# A two-helix minibinder for bacterial dUTP diphosphatase

This site on a bacterial dUTP diphosphatase mixes greasy side chains with acids, bases and exposed backbone. A binder has to cover the nonpolar surface while accommodating polar groups that would otherwise be bathed in water. All structures and binding effects described here are computed, not measured.

Target sequence: MIKIYKSSSNSNYRIAYGESQGIDLASIENVLIEPLTRKSIRTGIYIALPKGTFGFIKERSSLALKKGLFTMAGIIDNSYRGEIIVVLYNSNKDKYVEIKEGEFIAQLLIVNVIEPNNIIEVDSLEELGKTIRGERGFGSSG

Starting binder, 63 residues: DKREELLRIALRMDDAFADLAIGMIRELSRAGLSSSTVAEIVNRVSEEHFEFKQRYLKWVDEQ

The two are predicted to dock like this:
């Protein structure tokens, strides 16, 4: 179960279709990025990732190709509770690039790192349990 | 054009770094490090990659 908190009405995220791990993250602010500089961009998104997973902040290729903005990869562990911050570098030498509030600026990928030491051997088939128990009625899609 | 082609190389370097980072996450986790320690280590490597990428992109802009 992924839990998300939005720190304001301007915080926005979107599930990336076709990729079950991807979450698009939007800027919470209007930012003007000077040529050949980098800026830390706030998303107003806070997340609690499932155990055995990490978040990986990845660029959106459209920002790089159309605007020249490249993202620093960020690693979010399942204990991190701080705001998700996206760092963008403006690779244009003489062009300011604007990021609008609400513009999607990065994708958060969920990486599964289940290891053998996270395996438990159960004594009965019943202990495998049912798949949707306990989480019914909790979620964004209903 | 030539500039776009060079920017696409930077994107490919990002893809290669993602593969490396995921591998590091898995190996460090297997070694028994806490998730926060793993993230700290890999984020340091990510910053080094980003610094190199910025130098490459500055070079691209000079072409």
């Amino acid at each position: 179960m992924i839990k998300i908190y939005k720190s304001s009405s301007n915080s926005n995220y979107r599930i990336a279709y076709g990729e079950s791990q991807g979450i698009d993250l939007a800027s919470i602010e209007n930012v003007l990025i000077e040529p050949l500089t980098r800026k830390s961009i706030r998303t107003g998104i806070y997340i609690a990732l499932p155990k055995g997973t990490f978040g990986f902040i990845k660029e959106r290729s459209s920002l790089a190709l159309k605007k020249g903005l490249f993202t620093m990869a960020g690693i979010i562990d399942n204990s991190y509770r701080g705001e998700i911050i996206v760092v963008l570098y403006n690779s244009n030498k003489d062009k300011y690039v604007e990021i609008k509030e609400g513009e999607f600026i990065a994708q958060l990928l969920i990486v599964n790192v289940i290891e053998p030491n996270n395996i438990i051997e159960v004594d009965s088939l019943e202990e495998l349990g049912k798949t949707i128990r306990g989480e019914r009625g909790f979620g964004s899609s209903g | 054009d030539k500039r776009e082609e060079l920017l696409r190389i930077a994107l490919r370097m990002d893809d290669a770094f993602a593969d490396l980072a995921i591998g590091m996450i898995r190996e460090l986790s297997r070694a028994g490090l806490s998730s926060s320690t793993v993230a700290e280590i890999v984020n340091r490597v990510s910053e080094e990659h980003f610094e190199f990428k910025q130098r490459y992109l500055k070079w691209v802009d000079e072409q």

Each design alters the reference, meaning the best binder so far, and is compared with it. All changes are to the binder; residues of the enzyme are marked as the target's.

## Helix 2 and the target's strands

K53D/K58I is strongly disfavored by the calculation, and the binder has no reliable placement. In the reference, K53 lies against target F70 and hydrogen-bonds to the backbone of target T71, while K58 only grazes target Y89. A short aspartate probably cannot do K53's job, though the two changes are not separated.

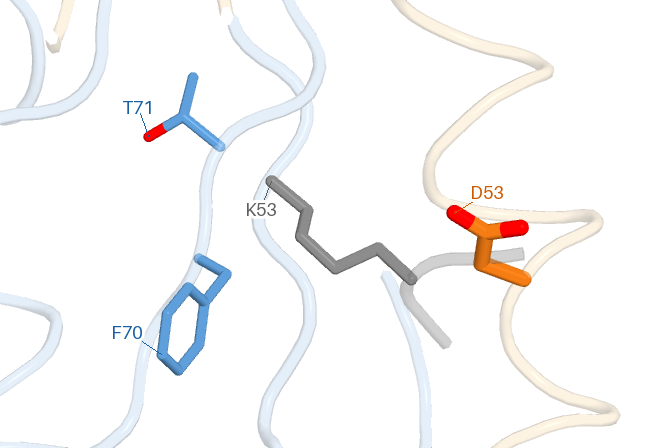
K53D, overlaid on the earlier pose near target F70 and T71, with the old side chain gray, the new one orange and target residues blue. Throughout, dashed lines are the polar contacts of just the one model drawn; the text goes by what most predictions agree on, which may be fewer bonds.

The calculation disfavors S35L/L57I. Leucine at 35 keeps serine's contact with target F54 but cannot hydrogen-bond to target D77. Isoleucine at 57 still meets target F70 and S91 but loses Y89, and binder A10 also leaves F70. Poorer fit at either end of helix 2 could be responsible.

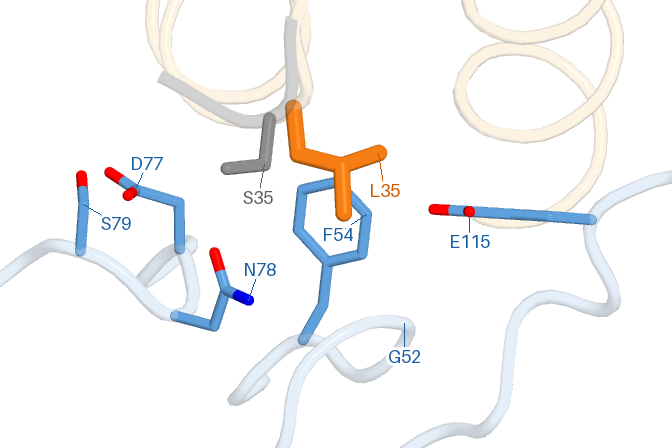
S35L beside target F54, D77, N78 and S79.

## The helix 1 face and its helix 2 neighbors

L11V/S36P makes no appreciable difference. L11 spans target E59, S61, A64, L65 and F70; the smaller valine keeps only L65 and F70, which may be the contacts that matter most. Proline settles against target D77, and binder S35 loses its hydrogen bond there. The starting binder remains the reference.

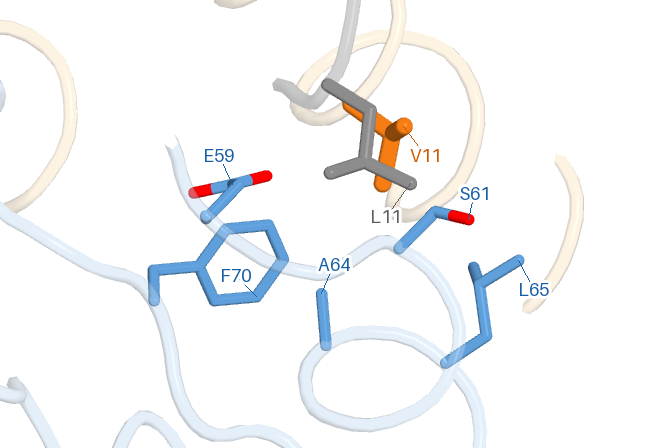
L11V among target E59, S61, A64, L65 and F70.

R3M/S29R/A39I is heavily disfavored, leaving the binding mode uncertain. Methionine cannot reproduce R3's hydrogen bond to target N92. The other changes add bulk where S29 skims target F54 and V113 and where A39 rests on target I75 and D77. Crowding is plausible, but no single cause can be assigned.

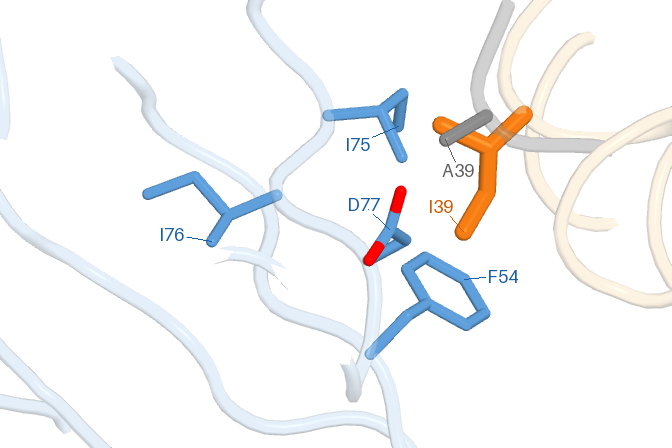
A39I next to target F54, I75, I76 and D77.

With F17R/K58R, the calculation strongly disfavors the design and finds no dependable pose. F17 covers target A73, so arginine brings a charge to a nonpolar contact. That seems more disruptive than exchanging one base for another at binder 58, which hardly reaches the target.

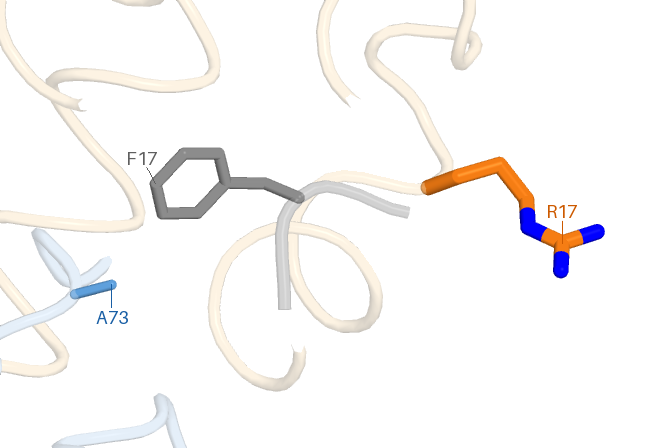
F17R, overlaid on the earlier pose, near target A73.

## Charged and polar contacts

The calculation is indifferent to D15Q/E51D. Glutamine gives up D15's salt bridge with target K58 and finds no lasting partner. The shorter acid at 51 still pairs with target R38, which gains a hydrogen bond from binder Q54. The D15 bridge may be expendable, or its loss offset.

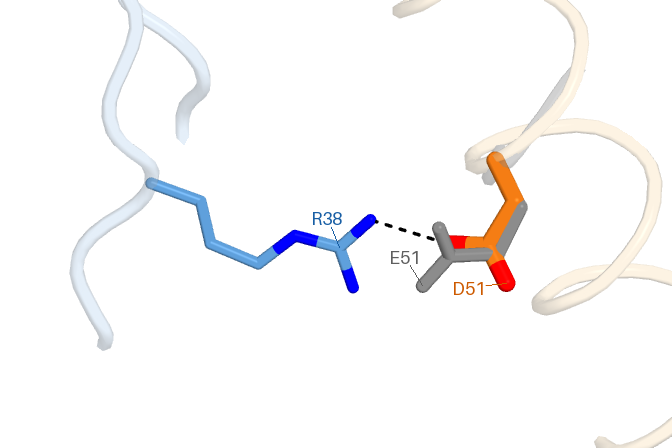
E51D facing target R38.

D14G/A39R/L57Y is disfavored. Glycine removes an acid lying close to target E59, but tends to loosen a helix. Arginine at 39 adds a salt bridge to target D77. Tyrosine, however, keeps none of L57's contacts with target F70, Y89 and S91, and binder K53 loses its backbone hydrogen bond. These losses may outweigh the improved charge pairing.

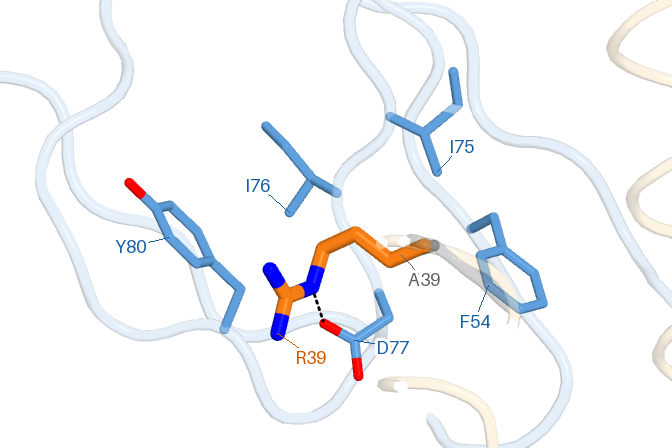
A39R with target F54, I75, I76, D77 and Y80.

S36G/N43K comes out level with the reference. Position 36 remains at the fringe of target D77. Lysine loses N43's hydrogen bond to the backbone of target I75 and most of its contact with that residue, suggesting that this bond is not essential.

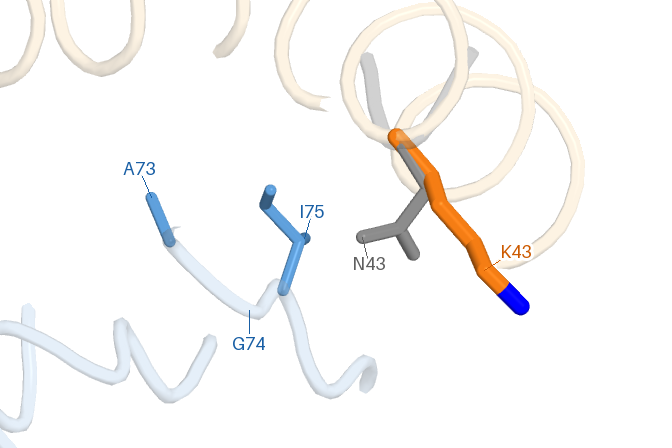
N43K near target A73, G74 and I75.

## Packing near target F54 and F56, and the S91 loop

The calculation favors I25M/D61N, which becomes the reference. Methionine lies on target F54 and I75, as isoleucine did. Asparagine stays against target K93, but the backbone hydrogen bond moves from K93 to S91. A more flexible side chain at 25 or an amide donor at 61 could help; the contacts do not show which.

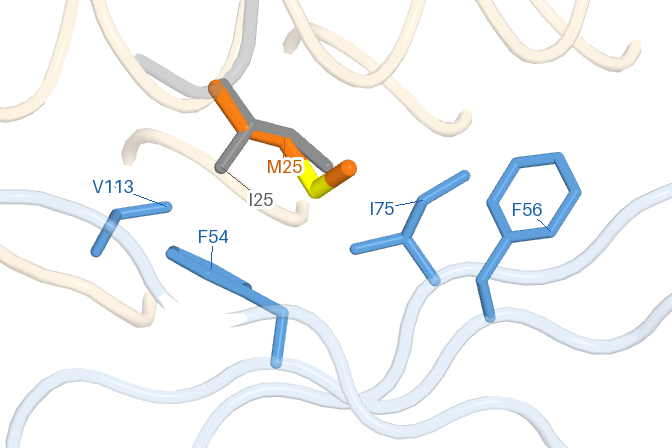
I25M among target F54, F56, I75 and V113.

A18E/R30A/R55E is neither favored nor disfavored. Glutamate at 18 keeps alanine's contact with target F56 and forms a salt bridge to target K58, but binder D15 loses its own bridge, so one pairing replaces another. Positions 30 and 55 have little or no contact before or after.

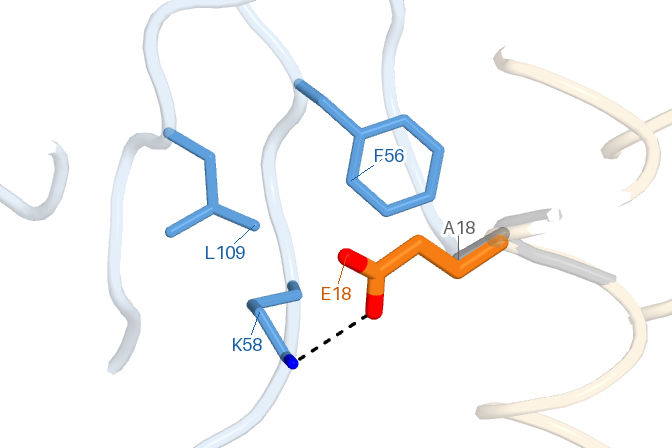
A18E beside target F56, K58 and L109.

N43M/N61Q leaves the prediction essentially unchanged. Methionine trades the hydrogen bond to target I75 for nonpolar contact with target M72 and G74. Glutamine reaches the backbone of both target S91 and K93, yet the combination brings no net gain.

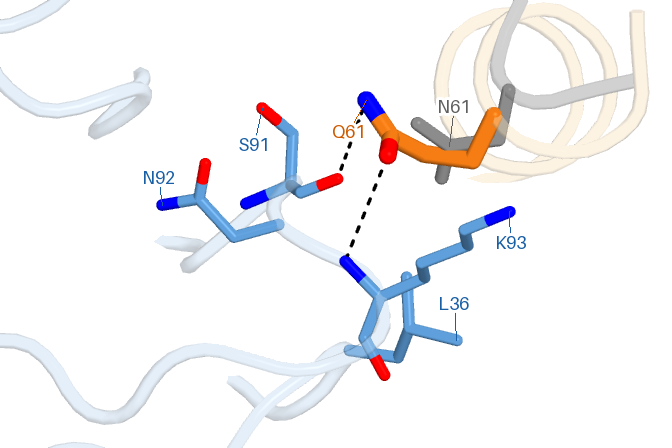
N61Q near target L36, S91, N92 and K93.

S46D/E47M is disfavored by the calculation. S46 hydrogen-bonds to the backbone of target A73, whereas aspartate merely presses against that residue, and binder F17 loses contact with it. Methionine at 47 gains contact with target M72. The likely cost is a poorly solvated carboxylate replacing a well-paired hydroxyl, though that change is not isolated.

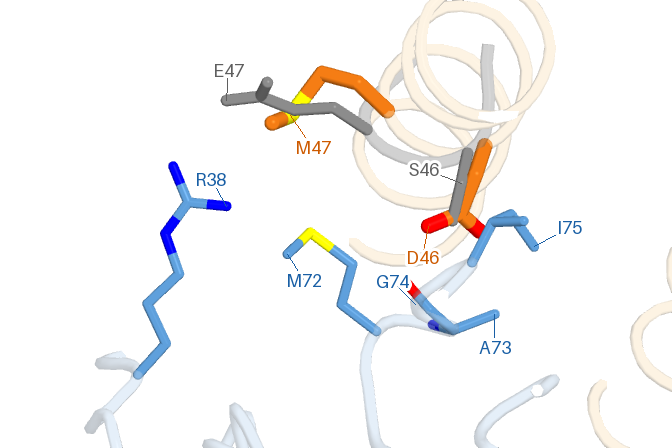
S46D and E47M with target R38, M72, A73, G74 and I75.

## Around target K58, E59 and V113

A18E/S29T/K58R is favored and is carried forward. E18 again takes over the bridge to target K58 from D15. Threonine's added methyl group brings position 29 onto target V113, and binder R58 hydrogen-bonds to the backbone of target L36.

Since A18E earlier appeared in a neutral design, these other contacts may supply the gain. The tolerance of K58R here also points to F17R as the liability in their earlier pairing.

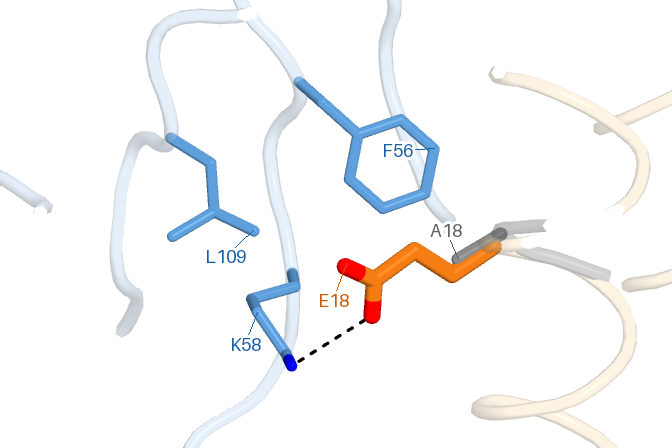
A18E with target F56, K58 and L109.

D14S/S35A is favored by the calculation and becomes the new reference. Serine replaces the repulsion between D14 and target E59 with a hydrogen bond and, unlike the earlier glycine, retains a side chain. Alanine at 35 suits a helix and keeps contact with target F54, while giving up hydrogen bonds to target D77 and N78. Binder K53 also loses its bond to target T71. Relief of the charge clash is a plausible explanation, but either change may contribute.

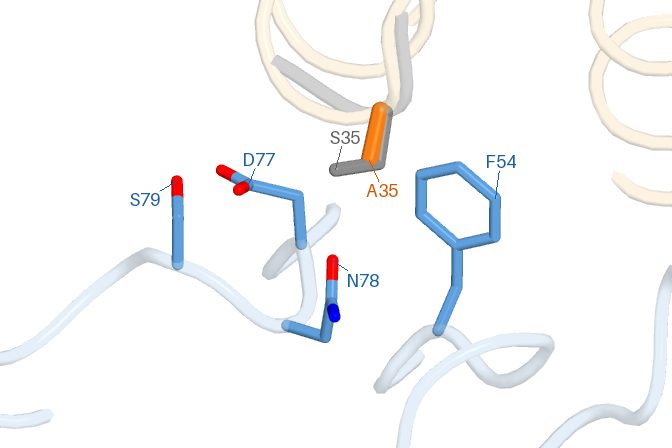
S35A beside target F54, D77, N78 and S79.

## The outer edges of the interface

The calculation shows no preference for R26H/S36R over the reference. Histidine preserves both the hydrogen bond to the backbone of target N112 and the contact with target V113, so arginine's charge seems unnecessary at 26. Arginine at 36 only brushes target D77 and S79, as serine did.

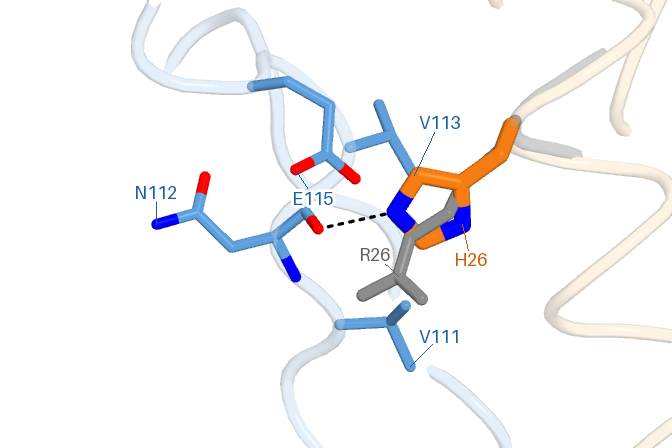
R26H near target V111, N112, V113 and E115.

Q54I/R58Y is also a tie. Isoleucine replaces glutamine against target Y89. Tyrosine stays on target L36 but loses arginine's hydrogen bond to its backbone, while binder K53 regains its bond to target T71. The added nonpolar surface brings no predicted advantage.

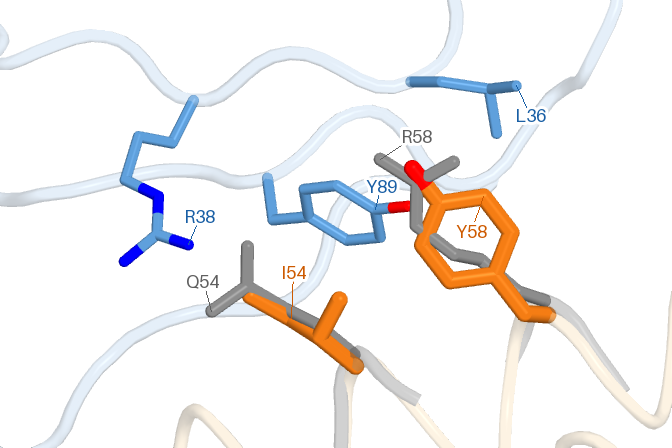
Q54I and R58Y with target L36, R38 and Y89.

## What this target wants

The best design carries D14S/A18E/I25M/S29T/S35A/K58R/D61N. The calculation favors it strongly over the start and models its interface with confidence.

Final binder: DKREELLRIALRMSDAFEDLAIGMMRELTRAGLSASTVAEIVNRVSEEHFEFKQRYLRWVNEQ

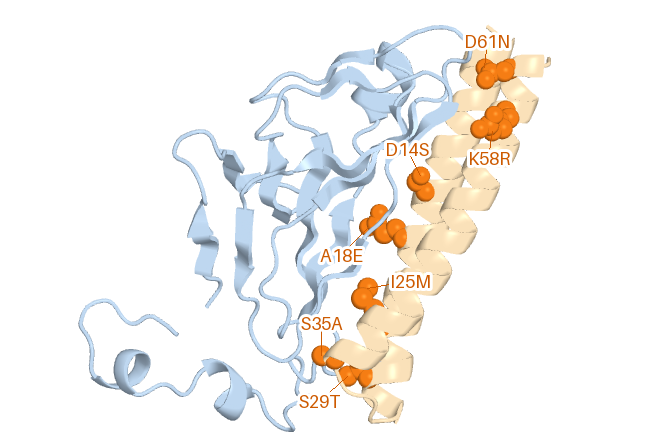
The final complex, with the target pale blue, the binder pale orange and side chains that differ from the start as orange spheres.

The predictions favor a broad nonpolar core. Binder L7, A10, L11 and L57 surround target F70; F17 and A21 cover target F56; and M25, V38 and V42 cover target F54 and I75. Binder F50 spans target R38, T71, M72 and Y89, though it was never varied. Leucine is the best-supported choice at 57, where both replacements lost contacts in disfavored designs.

Among polar positions, the calculation prefers designs with small hydroxyl-bearing residues at 14 and 46, an amide at 61, and lysine at 53, which pairs with target E59 in the final model. Glutamate at 18, threonine at 29, arginine at 58 and alanine at 35 complete the favored set. Positions 26, 36, 43 and 54 appear tolerant.

The predictions argue against charge at 17, acids at 14, 46 or 53, and bulky residues at 35 or 39. Because every design combined changes, these preferences are inferences, and an extra salt bridge or contact does not by itself guarantee better predicted binding.